A methionine on a strand of the target lies at the heart of this binding site, with a phenylalanine and a proline nearby, a leucine and a tyrosine on a neighbouring loop, and glutamates along a flanking helix. The target is a selenoprotein W-related protein from Pseudomonadota, and the binder is a helical miniprotein of 85 residues.

Target sequence: MKPWHHGLPETKQFVVFPPLGQELAFKASKERIGAHLRQVFPGLEFELADTGLYEGASVMPMCGTVGGPTSRMFAPPSEFKIREIETVLEDFDFGRTGLS

Starting binder sequence: SAEEMDKKIEGLMNLRLDKFQKSINNLRMLKREGAPEETIRKMADAMRLVAGYLQMLVNSFSDPKLKKKYQKRLDEKVAEFEGVL

Predicted complex (target, then binder):
Amino acid sequence: MKPWHHGLPETKQFVVFPPLGQELAFKASKERIGAHLRQVFPGLEFELADTGLYEGASVMPMCGTVGGPTSRMFAPPSEFKIREIETVLEDFDFGRTGLS
Amino acid sequence: SAEEMDKKIEGLMNLRLDKFQKSINNLRMLKREGAPEETIRKMADAMRLVAGYLQMLVNSFSDPKLKKKYQKRLDEKVAEFEGVL
Repeated sequence: MKPWHHGLPETKQFVVFPPLGQELAFKASKERIGAHLRQVFPGLEFELADTGLYEGASVMPMCGTVGGPTSRMFAPPSEFKIREIETVLEDFDFGRTGLS
Repeated sequence: SAEEMDKKIEGLMNLRLDKFQKSINNLRMLKREGAPEETIRKMADAMRLVAGYLQMLVNSFSDPKLKKKYQKRLDEKVAEFEGVL
């Protein structure tokens, strides 16, 4: 009946990486971005990073890391949840001076 | 079901391996352009965090064939990443 992942809660903690090349605008808007994410996704926690990885914003769920000290086990979210968060970020106006 | 979870994990792996490759390409470009060492170091640290997440996804597969397939793909990308550094 129940799958082997039964009983593991989905992670509620995420790291948000800015779009590469927009790090300054992202940093200037961190308070607005954090407030917006909490409004759209109540009950989720977001840590806003300073460093971009590629041209789009990206979101990484905090499920644990290879060799990490924390042993708390969380189920990964669906691909659609990750994409949903990234879509909200793609639509966000990071700043007047950095976006056209 | 285990099959449904493996399908979700596979979707995440494909999405994230593509993005990890883009990050590798960008890291390589930043190094060629002479970006500050601190910028490179911060980006590499973030990429290591992402690689750790990908390793956790691989470990979460129920199907050993899928686990092996994606472990190989992850190992290849991590090796390419480390070769940039």

That methionine is target M60, covered by L49, V50 and Y53 from the binder's second helix. The binder's first helix runs from target E79 and E86 to the loop carrying target L53 and Y54. All structures and binding effects described here are computed, not measured. Each step mutates the parent sequence, meaning the best design so far, and is judged against it.

In step 1, variant K42R+V50T is predicted to preserve affinity. Binder position 42 only grazes the target with either side chain, while threonine, similar in shape to valine, rests against target M60 as before. A hydrogen bond appears between binder S60 and target W4 without evident benefit, and the parent sequence stays.

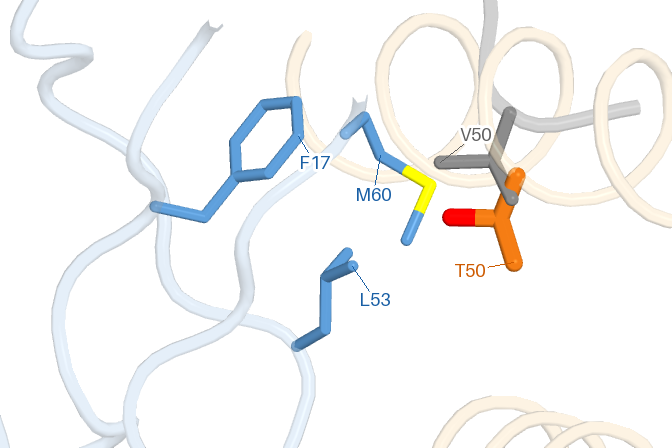
V50T beside target F17, L53 and M60, with the old side chain in gray, the new one in orange and target residues in blue. Only one of the repeated predictions is pictured each time, with dashes for its possible hydrogen bonds; some don't hold up in repeat predictions, and the text doesn't count them.

In step 2, L15M+K19F reduces modelled target engagement and is dropped. Binder M15 gains contact with target E79, and F19 lies against target L53, Y54 and S58. However, the lysine's hydrogen bond to target Y54 and salt bridge to E86 disappear. Their loss is a plausible cause, although the two mutations are not tested separately.

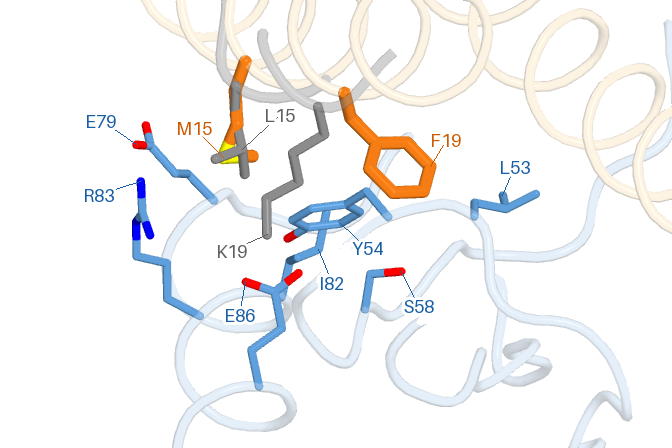
L15M+K19F with target L53, Y54, S58, E79 and E86.

In step 3, it would seem that R16K leaves predicted affinity where it was. The arginine's salt bridge to target E86 gives way to a hydrogen bond from lysine to the backbone of target V59, and binder Y53 adds packing with target C63 and V66. The gains may offset the loss, and the mutation is not kept.

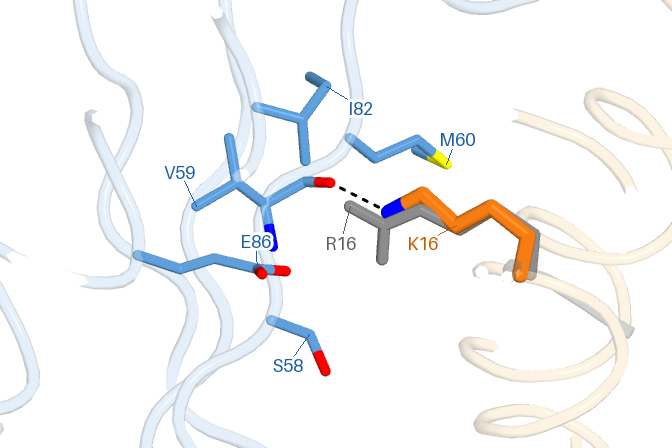
R16K near target V59, M60 and E86.

In step 4, variant L49M is computed to enhance affinity and becomes the parent sequence. Leucine in the second helix lay against target M60, whereas methionine reaches target V15, F17 and V66. Its flexible, unbranched chain may fit this surface more easily. Changes elsewhere could also matter: binder R16 and Y53 gain polar contacts with target E79, while binder K19 loses its salt bridge.

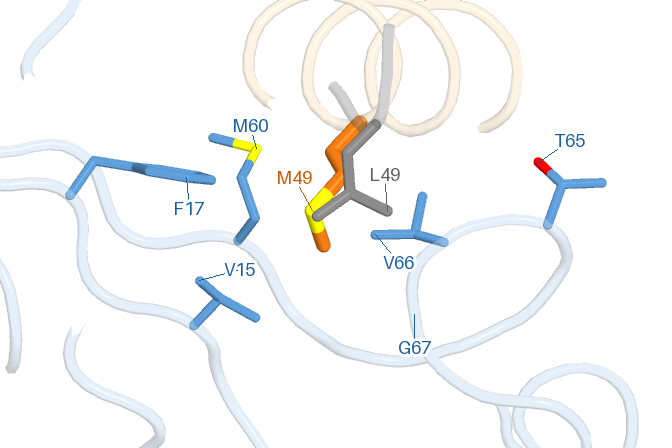
L49M among target V15, F17, M60 and V66.

In step 5, R16F improves predicted engagement and is carried forward with L49M. This first-helix position trades salt bridges with target E79 and E86 for packing against target M60, P61 and I82. Since lysine made little difference here, the benefit probably comes from covering that nonpolar patch with a ring. The binder also shifts, so that its K8 meets target P76 and S78, its K19 regains target E86, and its M49 leaves target V66.

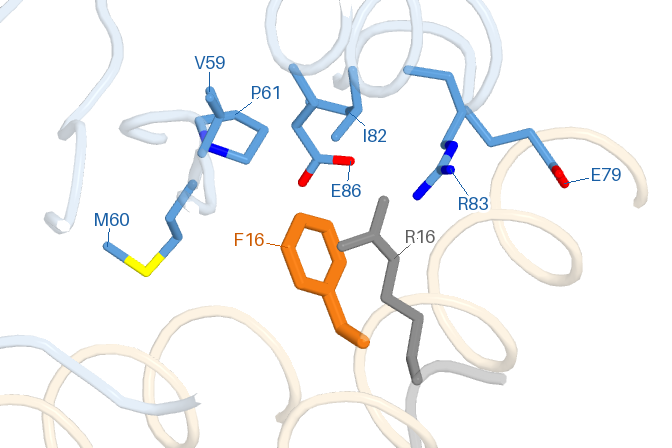
R16F with target M60, P61, E79, I82 and E86.

In step 6, L15I appears to leave computed affinity unchanged and is set aside. Leucine, next to the new phenylalanine, touches target I82, whereas isoleucine touches target E79. The position seems tolerant of either branching pattern.

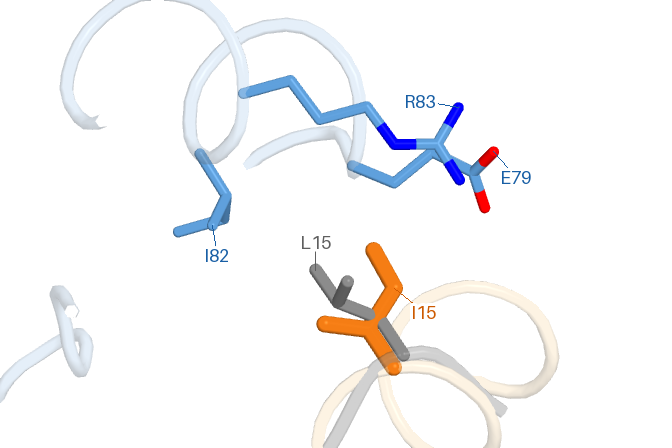
L15I beside target E79, I82 and R83.

In step 7, variant E76K is classed as affinity-preserving in the prediction. The position lies on the binder's third helix, where neither side chain makes lasting contact with the target. That presumably explains why even a charge reversal matters little, and the parent sequence is retained.

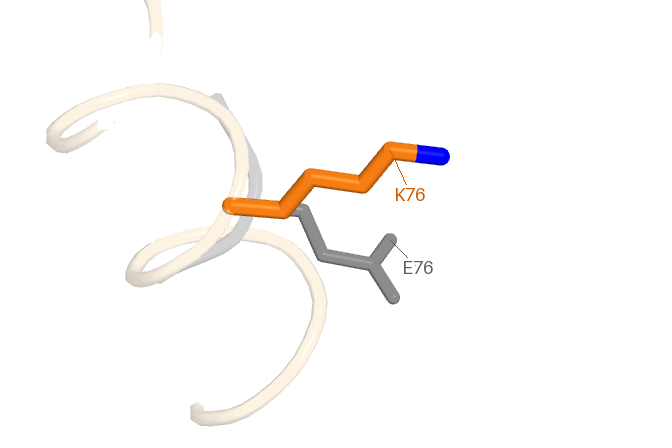
E76K on the binder, with no target residue near enough to be drawn.

In step 8, S23D sharply reduces predicted engagement and is discarded. Both side chains sit against target L53, but with aspartate present, binder K19, a helical turn away, loses its hydrogen bond and packing with target Y54. A carboxylate is costly to shield from water, so it may suit the leucine surface poorly, and it may also draw the lysine out of place.

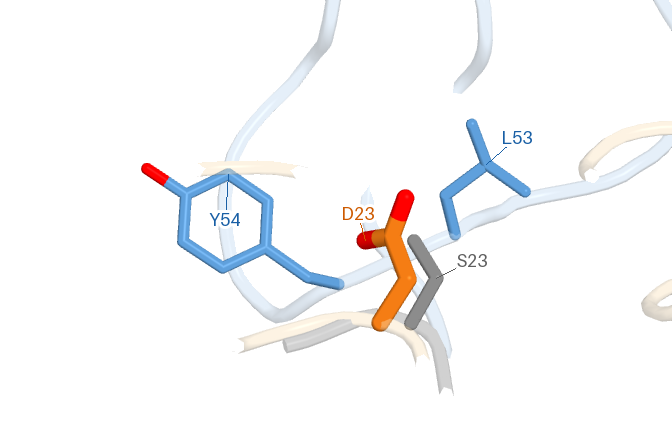
S23D next to target L53 and Y54.

In step 9, M49E seems to leave modelled affinity about level, and methionine stays. Packing with target V15 and M60 dwindles to a glancing contact with M60, and the contacts do not explain why this costs so little. The result cautions against crediting the earlier L49M gain simply to hydrophobic burial, or assuming that it still applies after the binder has shifted.

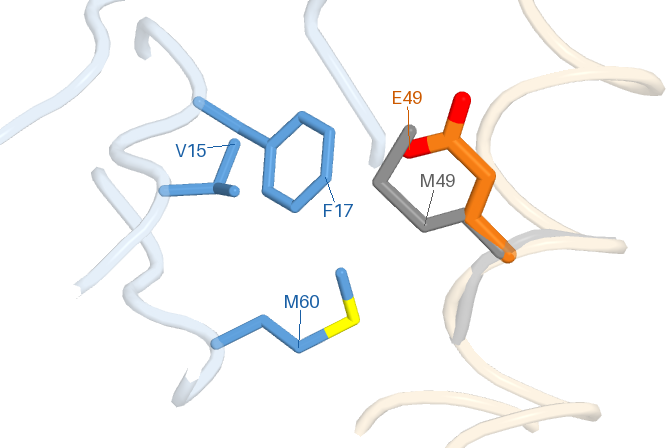
M49E with target V15, F17 and M60.

In step 10, variant L12Y is predicted to lower affinity greatly and is rejected. Leucine in the first helix fits against target P77 and E79. Tyrosine contacts target E79 and I82 and forms hydrogen bonds to the backbone of P77, S78 and E79. The ring may be too bulky here, and new hydrogen bonds need not repay those given up with water.

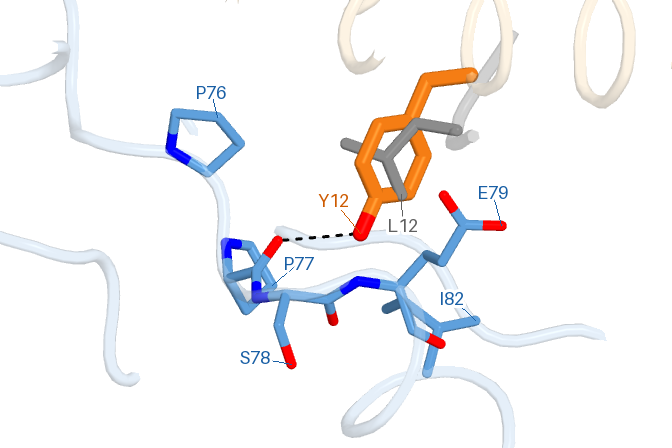
L12Y beside target P77, S78, E79 and I82.

In step 11, N26R gives computed engagement comparable to that of the parent sequence, which stands. Arginine keeps the contact with target L20, reaches target Y54 and forms a salt bridge with E55, but gives up the asparagine's hydrogen bond to the backbone of target L53. This looks like an even exchange.

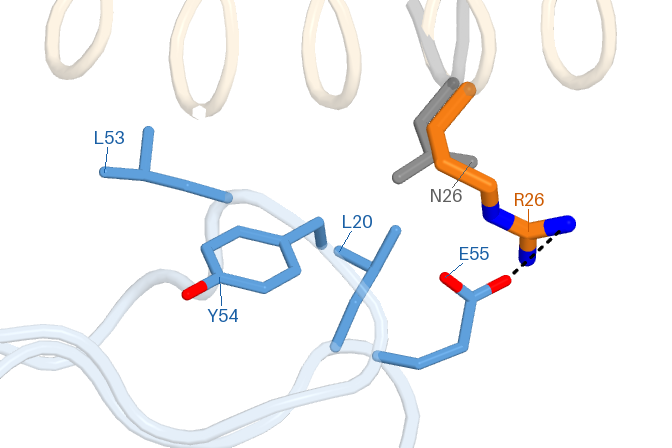
N26R among target L20, L53, Y54 and E55.

In step 12, it would seem that M5V leaves expected affinity where it was, so it is not adopted. Near the start of the first helix, methionine touches target P76, while valine instead touches target P3 and H5. This end of the interface appears able to use either arrangement.

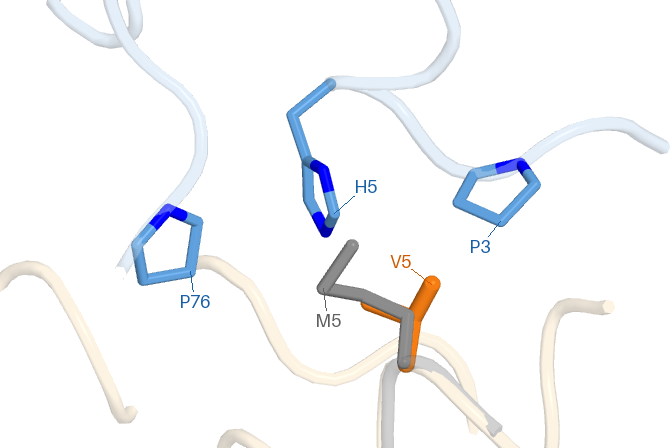
M5V with target P3, H5 and P76.

In step 13, variant S23V is modelled as affinity-preserving, and serine remains. Valine rests on target L53 as serine does, and binder K19 keeps its hold on target Y54. The comparison with S23D is instructive: because a somewhat larger, nonpolar residue is accepted, aspartate's charge is the likelier source of its penalty than the loss of the hydroxyl.

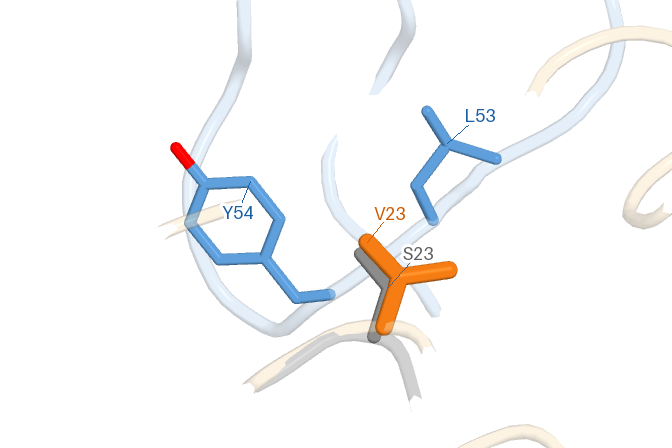
S23V next to target L53 and Y54.

In step 14, L12F greatly reduces predicted engagement and is dropped. Beyond the leucine's partners, target P77 and E79, phenylalanine touches target P61, P76, S78 and I82. Broader contact evidently need not mean a better fit. With both phenylalanine and tyrosine heavily penalized, their shared aromatic bulk is a more likely culprit than the tyrosine hydroxyl.

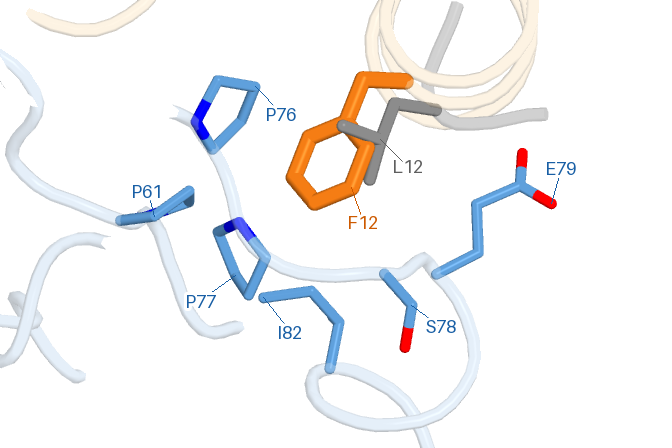
L12F among target P61, P76, P77, S78, E79 and I82.

In step 15, M43N+Y53W appears to leave computed affinity lower, and neither mutation is kept. Binder position 43 exchanges packing with target T51 and L53 for a hydrogen bond to the backbone of target G52. Tryptophan only brushes target M60, where tyrosine covered M60, P61 and C63, and binder M49 also loses M60. Poorer packing along the second helix probably accounts for the decline, but it cannot be assigned to one mutation.

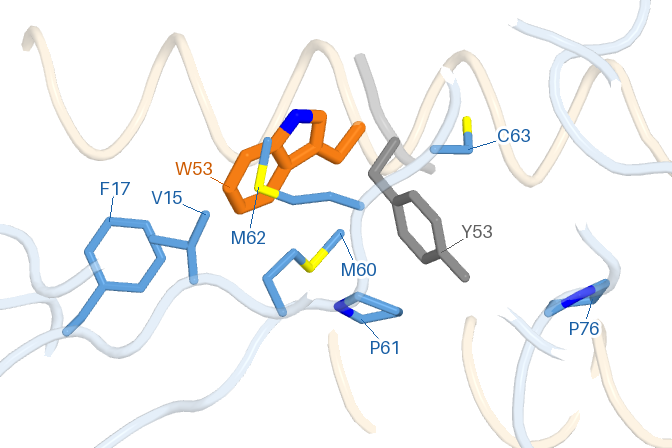
Y53W near target M60, P61 and C63.

In step 16, variant N26S+N59E is predicted to enhance affinity and becomes the parent sequence. Serine gives up the asparagine's packing with target L20 and hydrogen bond to the L53 backbone, keeping only light contact. Binder position 59, previously out of steady contact, now just reaches target W4 and R72. Meanwhile, binder S23 gains a hydrogen bond to the target L53 backbone, K19 gains one to target S58, and M43 meets target L20. The benefit may therefore be indirect, and the credit belongs to the pair.

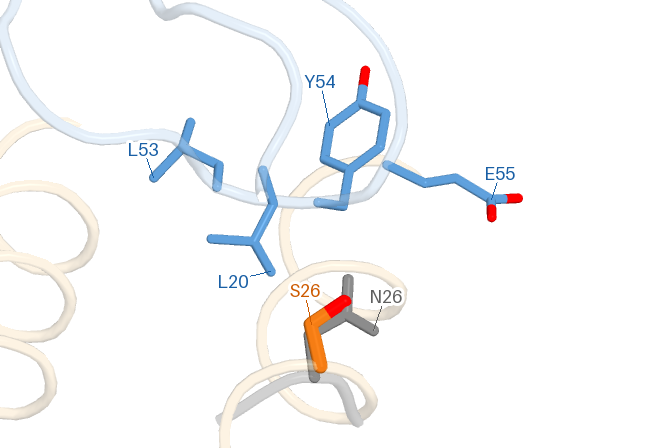
N26S with target L20, L53 and Y54.

In step 17, modelled engagement with G11R+M56F is comparable to that of the parent sequence, which is retained. Arginine lies against target E79, which glycine scarcely reached. Phenylalanine in the second helix keeps the methionine's contact with target C63 and adds W4 and P76. The contacts do not reveal why this extra coverage brings no gain.

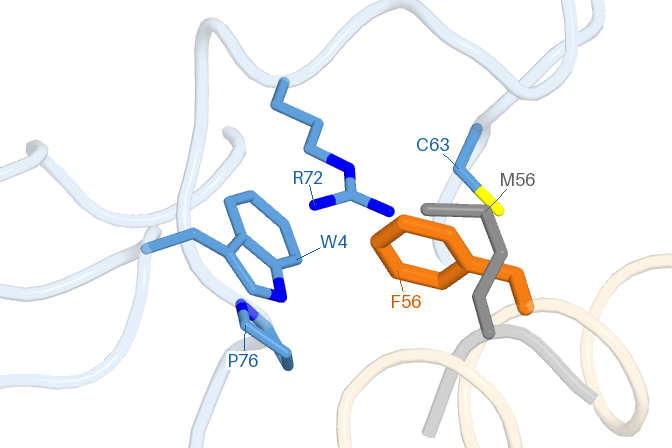
M56F beside target W4, C63 and P76.

In step 18, Q55N seems to leave predicted affinity unchanged and is set aside. Neither amide at this second-helix position holds a contact with the target, so shortening the side chain probably has little to disturb.

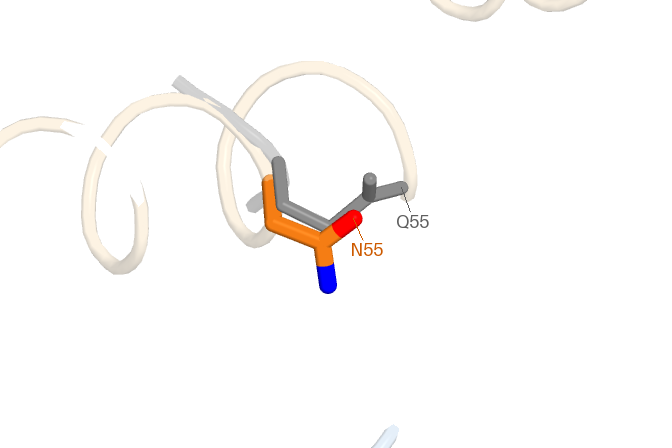
Q55N on the binder, with no target residue close enough to show.

In step 19, variant M43I is computed to preserve affinity and is not carried forward. Methionine spans target L20 and L53, whereas isoleucine touches only L20. Binder V50 picks up target L53, which may compensate, although binder L30 loses its contact with target L20.

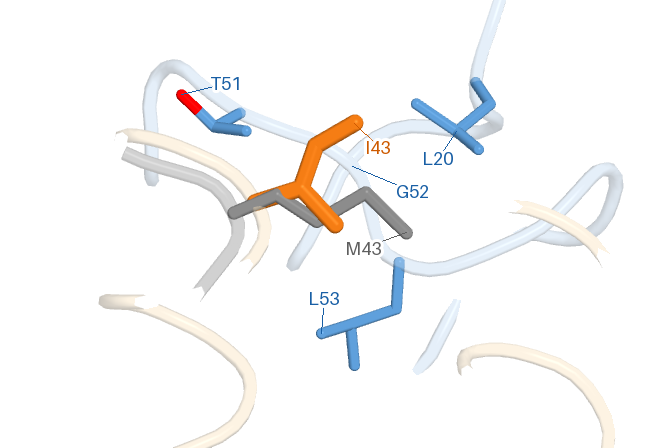
M43I near target L20, T51 and L53.

The best design overall is R16F+N26S+L49M+N59E. It is predicted to bind far better than the starting design, and its interface is modelled with confidence.

Final binder sequence: SAEEMDKKIEGLMNLFLDKFQKSINSLRMLKREGAPEETIRKMADAMRMVAGYLQMLVESFSDPKLKKKYQKRLDEKVAEFEGVL

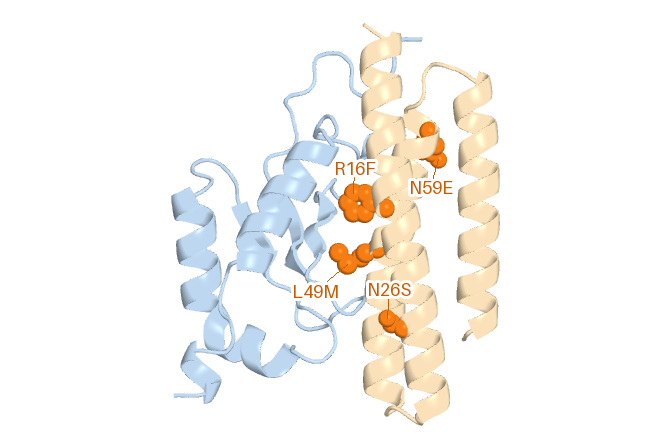
The final complex, with the target in pale blue, the binder in pale orange and side chains that differ from the start as orange spheres.

The predictions favor a binder that covers the nonpolar surface around target M60 from two helices. On the first, phenylalanine at position 16 lies against target V59, M60, P61 and I82, and is preferred to a salt-bridging arginine. On the second, M49, V50 and Y53 gather around target M60, while M43 covers target L20 and L53. Methionine is favored over leucine at binder position 49, although glutamate is tolerated there once F16 is present.

Around that centre, the favored design keeps binder K19, which ties together target Y54, S58 and E86, and a small, uncharged residue at position 23 against target L53. It also has leucine at binder position 12, and S26 together with E59. The changes most clearly to avoid in the binder are an aromatic ring at 12 and aspartate at 23. Replacing K19, M43 or Y53 with a very different side chain also looks risky, though that evidence comes only from paired mutations. Extra contacts at the rim do not by themselves raise predicted affinity.